The surface covered by the nanobody lay across the strands and neighbouring loops of the molybdopterin synthase sulfur carrier subunit from Alphaproteobacteria. It combined a hydrophobic patch with the target's C-terminal tail and, at one edge, an arginine on a helix.

Target sequence: MRIRYFARIREQVGIAQEDVALPQNLSTIGDFVDWLEARGDNFARALADRNAVRVAVDQLHREHDEALDPKALEIALFPPMTGG

Starting nanobody sequence: QVQLQESGGGLVQAGGSLRLSCAASGNISSLYLMGWYRQAPGKERELVASILVPGYAIYADSVKGRFTISRDNAKNTVYLQMNSLKPEDTAVYYCAATENDDIDDKISDEDVYDYWGQGTQVTVSS

Folding the sequences together gives this model.
Amino acid sequence: MRIRYFARIREQVGIAQEDVALPQNLSTIGDFVDWLEARGDNFARALADRNAVRVAVDQLHREHDEALDPKALEIALFPPMTGG
Amino acid sequence: QVQLQESGGGLVQAGGSLRLSCAASGNISSLYLMGWYRQAPGKERELVASILVPGYAIYADSVKGRFTISRDNAKNTVYLQMNSLKPEDTAVYYCAATENDDIDDKISDEDVYDYWGQGTQVTVSS
Repeated sequence: MRIRYFARIREQVGIAQEDVALPQNLSTIGDFVDWLEARGDNFARALADRNAVRVAVDQLHREHDEALDPKALEIALFPPMTGG
Repeated sequence: QVQLQESGGGLVQAGGSLRLSCAASGNISSLYLMGWYRQAPGKERELVASILVPGYAIYADSVKGRFTISRDNAKNTVYLQMNSLKPEDTAVYYCAATENDDIDDKISDEDVYDYWGQGTQVTVSS
């Protein structure tokens, strides 16, 4: 499964993408973000403010309380989009 | 390198509908943000809608509830479904895109978009 990081999240994590094997016990998008945050200090800093982290699963935006599809191929993390 | 080509503009009566298409050539998977702008005669070009992924888009207040932006990566195409058209929607509509994901919260600033189509005319008669 591929993770892609965009904008400020990419800069703080330090990589644009990676291939990973997910733990089998992740139920929600929020659980995935928790798991990712625990991987290291750069991830913890990038993901500290959950209101500033948006997630797309297979190019479809999901809320953090939604179920994580166990067949997901790609998860993207990006900051909120604002009109200015 | 990306090139954008709009289609679907035309003349329509008030209350009618149009669907604009914007075909992208090149590596569309590198595009971060795609959107539609419009320019009426004597006015500055303004944001209509922008989309990052399906389910995550923003709209100008003047078109909320009437226009829907969508993105189909399999066809390298972005769409603007325009319903309940009004004479004040008359403008040249431009497709725009950027590969730059370092634009923070300035998505309404047209200077952040790298690629522009040539525009398609939409005319709404009363």

Residues are numbered sequentially along each chain, not by an antibody scheme. All structures and binding outcomes described here were computed rather than measured.

In the starting model, the binder's CDR2 lay against target His61, Phe78 and Met81, and Tyr32 of CDR1 rested on target Phe6. CDR3 reached both the tail and target Arg10. Each candidate was made from the best design up to that point, called the parent.

## Candidate 1: position 105

Histidine in place of Asp105, in CDR3, was expected to enhance affinity. The aspartate had made only a backbone hydrogen bond to target Thr82. Histidine kept a backbone link there, lay against target Pro79, Pro80 and Met81, and hydrogen-bonded to the Pro79 backbone, while binder Ile58 and Ile107 gained contacts with Thr82. The ring may have suited this largely nonpolar stretch of the tail, and the candidate became the parent.

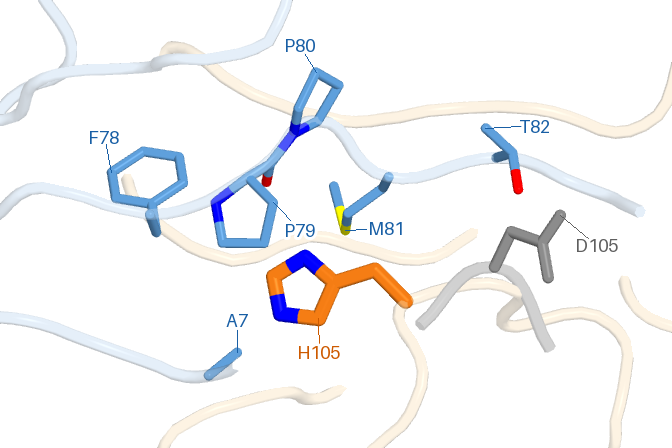
Histidine (orange) in place of Asp105 (gray), with target residues including Pro79, Pro80, Met81 and Thr82 in blue. The close-ups each come from a single predicted structure, whose polar contacts are dashed; only those that persist from model to model count as bonds in the text.

## Candidate 2: position 54

With phenylalanine in place of Pro54, in CDR2, the design came out far behind in the prediction. The proline had shared a main-chain hydrogen bond with target His61, but the variant could not be placed reliably on the target. The loop, as it then stood, may have been unable to accommodate a large ring.

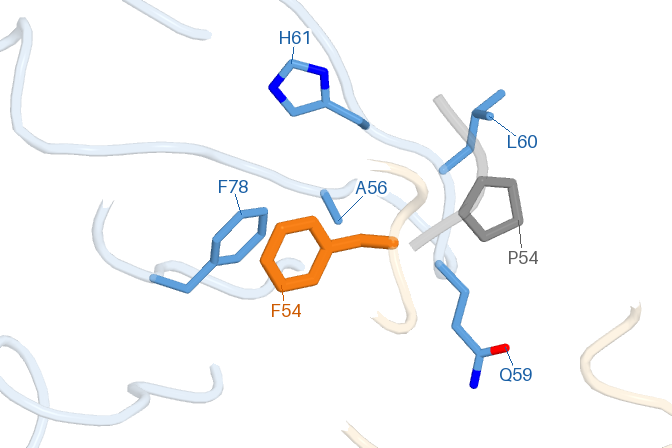
Phenylalanine in place of Pro54, laid onto the parent's pose near target Ala56, Gln59, His61 and Phe78.

## Candidate 3: positions 32 and 108

Serine in place of Tyr32 and tyrosine in place of Ser108 were together expected to reduce affinity greatly. In the parent, Tyr32 had covered target Phe6, and Ser108 of CDR3 had hydrogen-bonded to the backbone of target Gly83. No dependable complex emerged, so lost aromatic packing and added bulk beside the tail both remained possible causes.

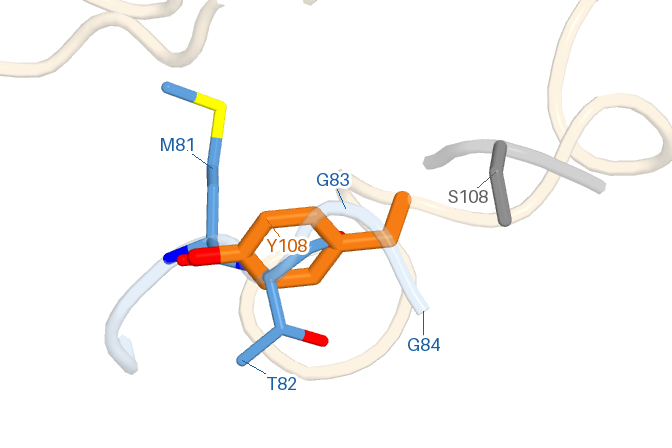
Tyrosine in place of Ser108, laid onto the parent's pose beside target Met81, Thr82, Gly83 and Gly84.

## Candidate 4: positions 52 and 54

Pairing valine in place of Leu52 with tyrosine in place of Pro54 put the design far behind in the prediction. The leucine had nestled against target Phe78 and Met81, and the proline's backbone had bonded to target His61. The variant's position was too uncertain to show new contacts, although the result resembled that of the earlier aromatic substitution at 54.

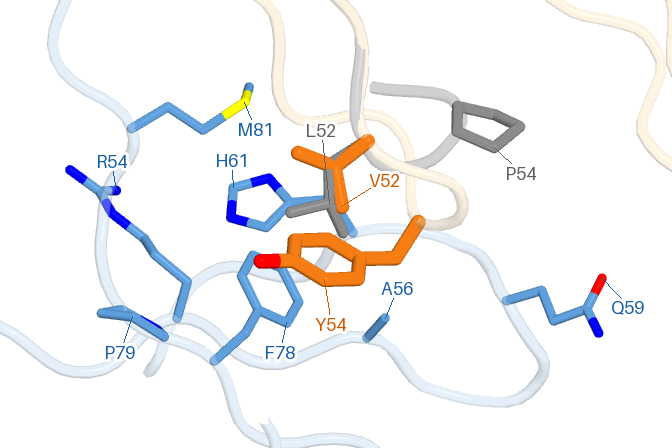
Tyrosine in place of Pro54 and valine in place of Leu52, laid onto the parent's pose near target His61, Phe78 and Met81.

## Candidate 5: positions 50, 54 and 56

This candidate carried valine in place of Ser50, phenylalanine in place of Pro54 and valine in place of Tyr56, and it came out ahead in the prediction. Phe54 kept the main-chain bond to target His61 and added packing against target Phe6, Ala56, Gln59, Ala76 and Phe78. Val56 still touched target His61 and Met81 but gave up the tyrosine's wider contacts, including a hydrogen bond to the Met81 backbone. Val50 made no consistent contact.

Because phenylalanine alone had fared poorly, its value appeared to depend on its neighbours. A smaller residue at binder position 56 may have let the ring settle onto the hydrophobic patch, although a contribution from Val50 could not be excluded. All three substitutions were carried forward.

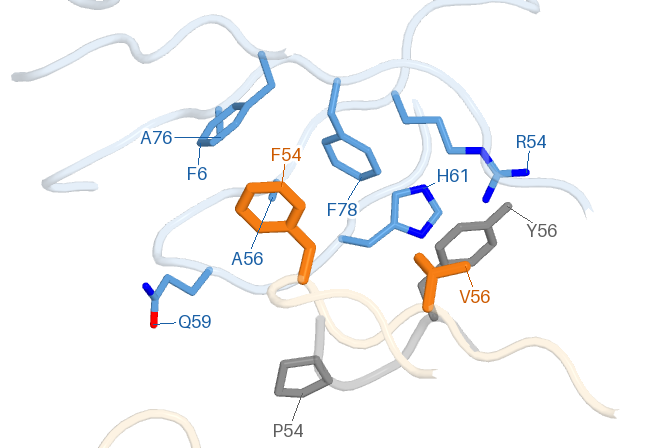
Phenylalanine in place of Pro54 and valine in place of Tyr56, with the old binder laid onto the new pose near target Phe6, Ala56, His61 and Phe78.

## Candidate 6: positions 58 and 105

Glutamate in place of Ile58, with aspartate in place of His105, was expected to enhance affinity. Glu58, in CDR2, leaned on target Met81 as the isoleucine had. The restored Asp105 only grazed target Thr82, to which the histidine had made a backbone hydrogen bond. Binder Asp102 no longer sat near target Glu11, which may have eased repulsion, but the contacts at the substituted positions did not explain the gain. This candidate became the parent.

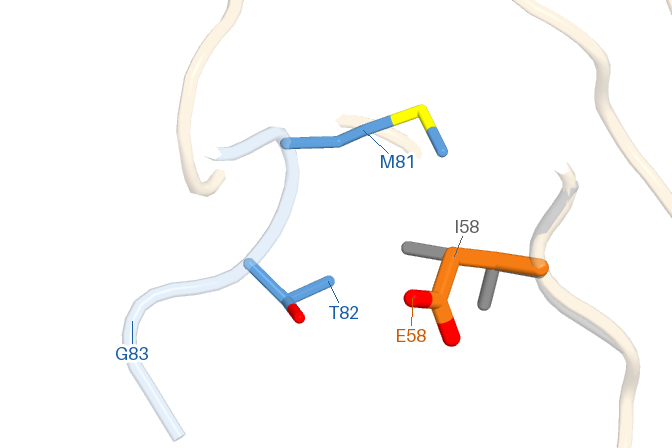
Glutamate in place of Ile58, beside target Met81, Thr82 and Gly83.

## Candidate 7: positions 52, 104 and 105

A design with valine in place of Leu52, asparagine in place of Asp104 and glutamate in place of Asp105 came out behind in the prediction. Where Asp104 had simply rested on target Pro79, Asn104 added hydrogen bonds to the tail's backbone and packing against target Met81. Glu105 only skimmed the tail. However, the shorter Val52 no longer reached target Phe78, and framework Asn73 lost its hydrogen bond to target Gln59. These losses may have outweighed the new tail contacts.

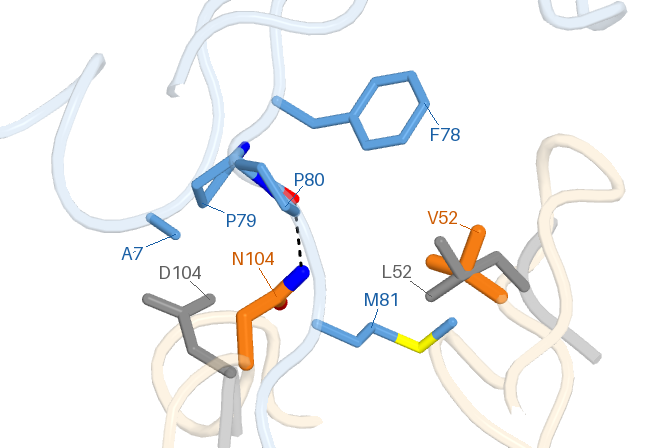
Asparagine in place of Asp104 and valine in place of Leu52, with target Phe78, Pro79, Pro80 and Met81.

## Candidate 8: position 52

On its own, methionine in place of Leu52 was expected to reduce affinity. Both side chains met target Phe78 and Met81, but binder Asp102 again approached the like charge of target Glu11. That repulsion may have contributed, or the branched leucine may have fitted better than the more flexible methionine.

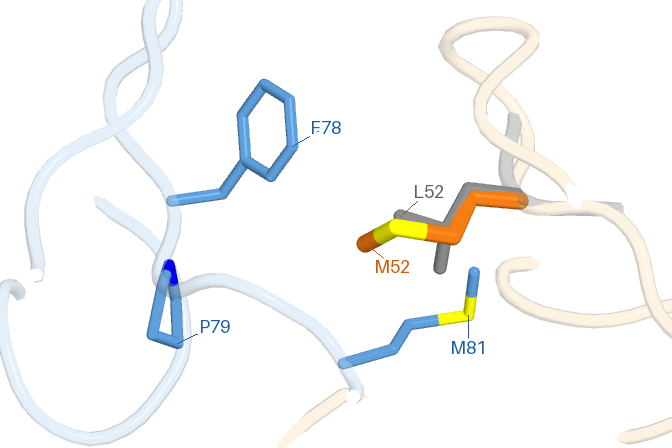
Methionine in place of Leu52, beside target Phe78, Pro79 and Met81.

## Candidate 9: positions 54, 56 and 101

Isoleucine in place of Phe54, arginine in place of Val56 and glutamate in place of Asp101 left the design far behind in the prediction. The parent's Phe54 and Val56 had covered the patch around target Phe78. Its Asp101, in CDR3, had packed against target Phe6 and Ala7, bonded to the Ala7 backbone and formed a salt bridge with target Arg10. With three well-connected residues changed and no trustworthy model of the complex, the loss could not be assigned to any one.

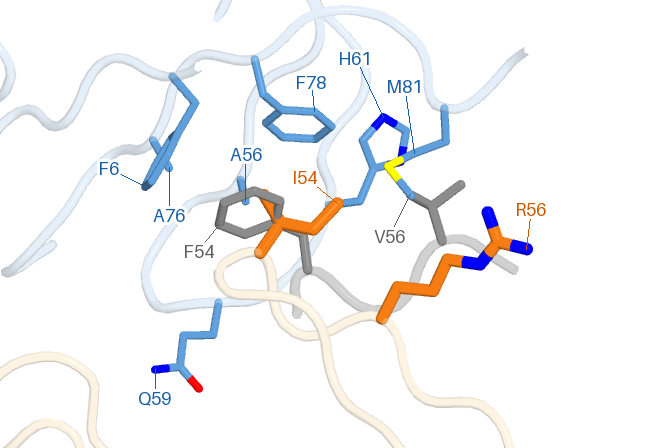
Isoleucine in place of Phe54 and arginine in place of Val56, with target Phe6, His61, Phe78 and Met81.

## Candidate 10: positions 53, 56 and 58

Threonine in place of Val53, serine in place of Val56 and glutamine in place of Glu58 were expected to reduce affinity sharply. Contacts at binder positions 53 and 58 were unchanged, but Ser56 touched only target Met81, whereas valine had also met His61 and Phe78. Binder Phe54 lost its main-chain bond to His61, and Asp102 lay near target Glu11. A small polar residue at 56 plausibly gave the loop too little hydrophobic support.

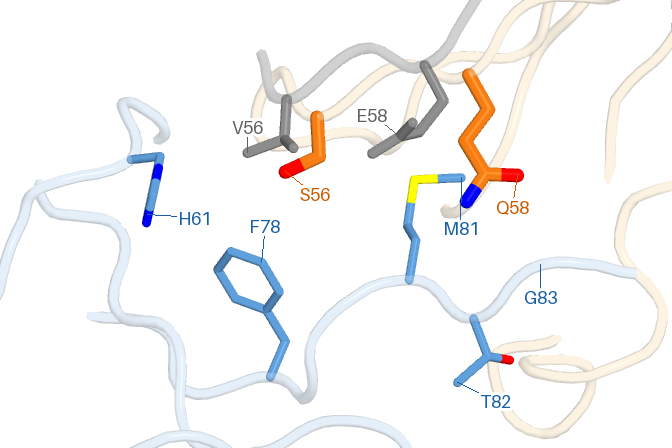
Glutamine in place of Glu58 and serine in place of Val56, near target His61, Phe78, Met81 and Thr82.

## Candidate 11: position 54

With glycine in place of Phe54, the candidate came out far behind in the prediction. The ring that had spanned target Phe6, Ala56, Gln59, Ala76 and Phe78 was gone, and no reliable binding arrangement was found. This single substitution showed the modelled interface's dependence on Phe54, probably through nonpolar burial, although glycine could also have loosened the loop.

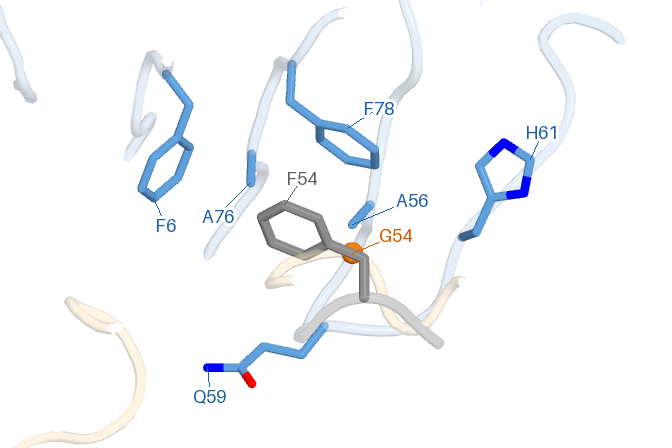
Glycine in place of Phe54, with target Phe6, Ala56, Gln59, His61, Ala76 and Phe78.

## Candidate 12: position 56

Tyrosine in place of Val56, a return to the starting residue, was expected to reduce affinity greatly. Despite its size, it touched only target His61 and Met81, losing valine's contact with Phe78. Binder Asp101 changed its bonding to target Ala7, and a new salt bridge from binder Asp102 to target Arg10 did not compensate. Together with candidates 2, 4 and 5, this suggested that aromatic rings at binder positions 54 and 56 were poorly compatible.

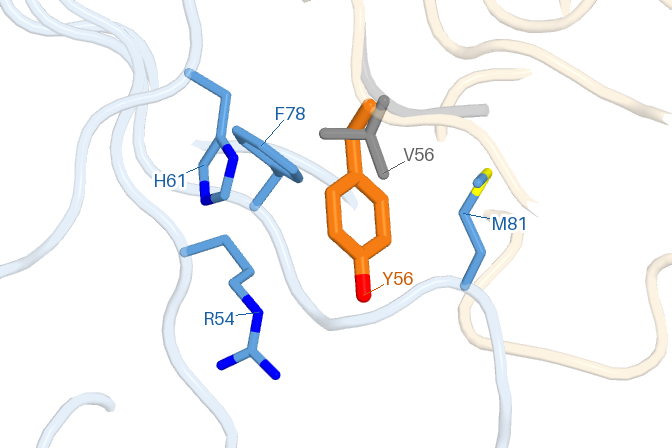
Tyrosine in place of Val56, near target Arg54, His61, Phe78 and Met81.

## Candidate 13: positions 32 and 107

The combination of arginine in place of Tyr32 and valine in place of Ile107 fell far behind in the prediction. The original residues had rested on target Phe6 and Met81, respectively, and their replacements could not be located with confidence. Either a charge beside Phe6 or a shorter reach from CDR3 towards Met81 might have been responsible.

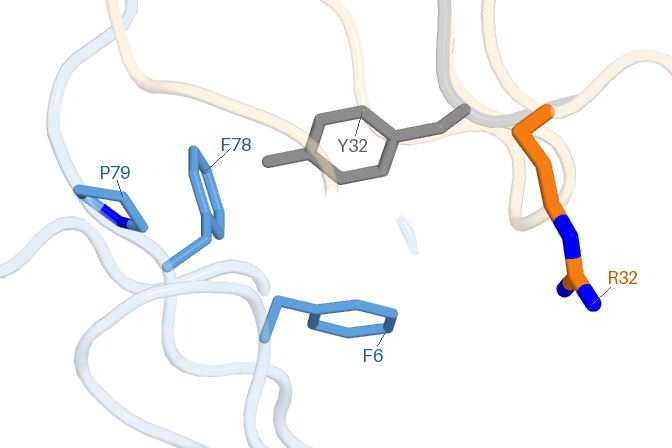
Arginine in place of Tyr32, beside target Phe6, Phe78 and Pro79.

## Candidate 14: positions 32 and 58

Phenylalanine in place of Tyr32 and glutamine in place of Glu58 were expected to reduce affinity by a wide margin. Phe32 still met target Phe6, and Gln58 added a hydrogen bond to the target Met81 backbone and contact with Thr82. Binder Asp102 also gained a salt bridge with target Arg10. However, binder Phe54 and Asp101 lost their hydrogen bonds to the backbones of target His61 and Ala7, respectively, suggesting that even conservative substitutions could disturb anchoring elsewhere.

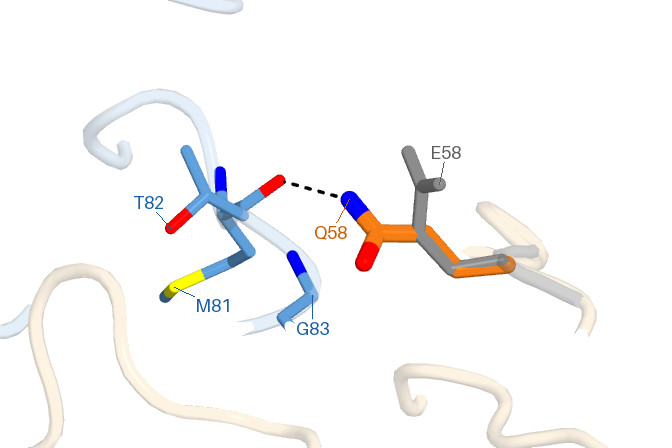
Glutamine in place of Glu58, with target Met81, Thr82 and Gly83.

## Candidate 15: positions 52, 53 and 105

With serine in place of Leu52, alanine in place of Val53 and glutamate in place of Asp105, the design came out far behind in the prediction. It yielded no well-defined complex. Since Val53 and Asp105 had only brushed the target, the likeliest cause was the loss of leucine's hydrophobic contact with target Phe78 and Met81, though this was not isolated.

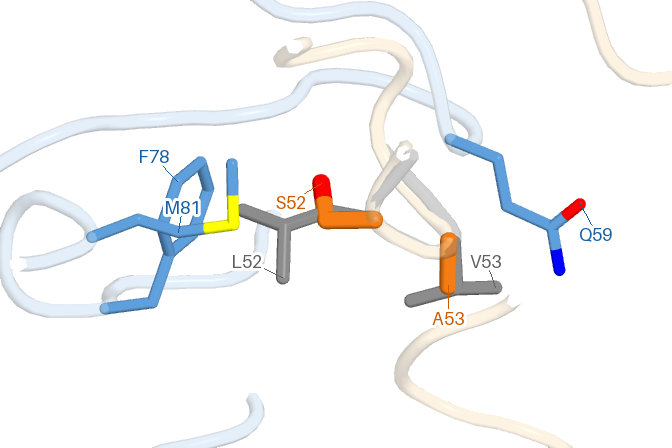
Serine in place of Leu52 and alanine in place of Val53, near target Gln59, Phe78 and Met81.

## Candidate 16: positions 53 and 54

Proline in place of Val53, alongside leucine in place of Phe54, was expected to reduce affinity severely. The valine had made only glancing contact with target Gln59, whereas the phenylalanine had covered the hydrophobic patch. The variant's placement was uncertain. Leucine may have been a poor match for a broad, flat ring, or proline may have distorted the backbone next to the bond with target His61.

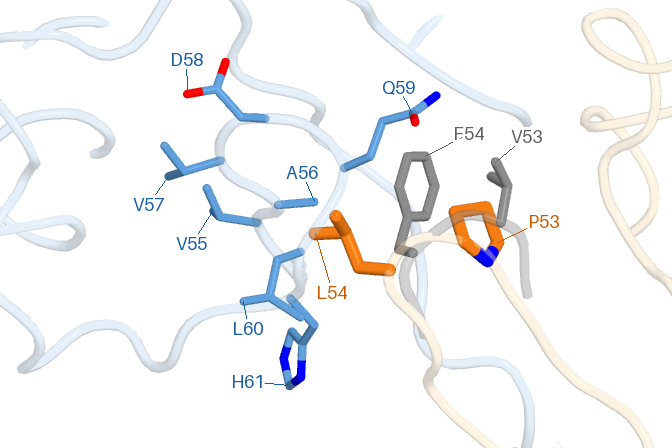
Leucine in place of Phe54 and proline in place of Val53, laid onto the parent's pose near target Ala56, Gln59, Leu60 and His61.

## Candidate 17: positions 58 and 101

Glycine in place of Glu58 and valine in place of Asp101 put the candidate far behind in the prediction. No credible complex was available to inspect. Glycine lacked the side chain that had lain against target Met81, and valine could not reproduce aspartate's salt bridge with target Arg10 or its side-chain bond to the Ala7 backbone, so either could have mattered.

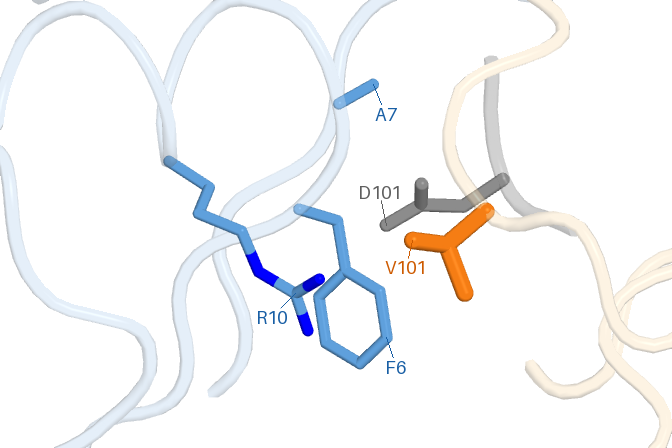
Valine in place of Asp101, beside target Phe6, Ala7 and Arg10.

## The resulting design

Candidate 6 was the best design overall and came out far ahead of the starting nanobody in the prediction, with an interface modelled at moderate confidence. It carried valine in place of Ser50, phenylalanine in place of Pro54, valine in place of Tyr56 and glutamate in place of Ile58, all in CDR2.

Final sequence: QVQLQESGGGLVQAGGSLRLSCAASGNISSLYLMGWYRQAPGKERELVAVILVFGVAEYADSVKGRFTISRDNAKNTVYLQMNSLKPEDTAVYYCAATENDDIDDKISDEDVYDYWGQGTQVTVSS

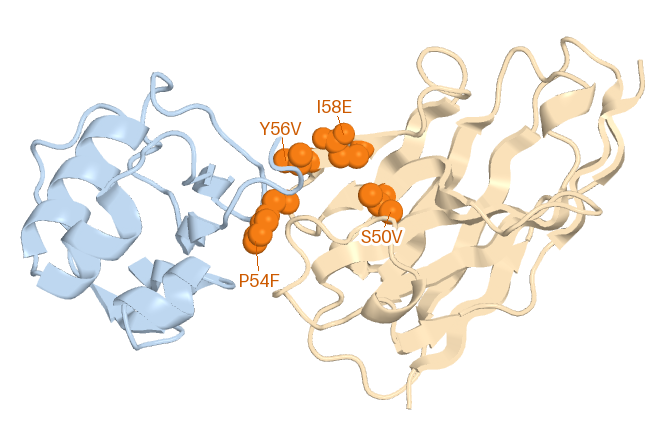
The whole final complex, with the target in pale blue, the binder in pale orange and the side chains that differ from the start as orange spheres.

The predictions favoured a binder whose CDR2 fitted closely over the hydrophobic patch around target Phe78. That meant phenylalanine at binder position 54, with its backbone bonded to target His61, flanked by leucine at 52 and a compact nonpolar residue such as valine at 56. Around this core, the favoured binder had Tyr32 on target Phe6, Asp101 engaging target Ala7 and Arg10, and Glu58 and Ile107 against target Met81, although these four positions were only ever changed in combinations.

The predictions disfavoured simultaneous aromatic rings at binder positions 54 and 56, removal of the Phe54 ring and every tested replacement of Leu52. Combinations that put serine or arginine at 56, or replaced Glu58 or Asp101, also fell far behind. Extra bonds to the target's tail brought no net predicted gain when contacts with its Phe78 or His61 were lost.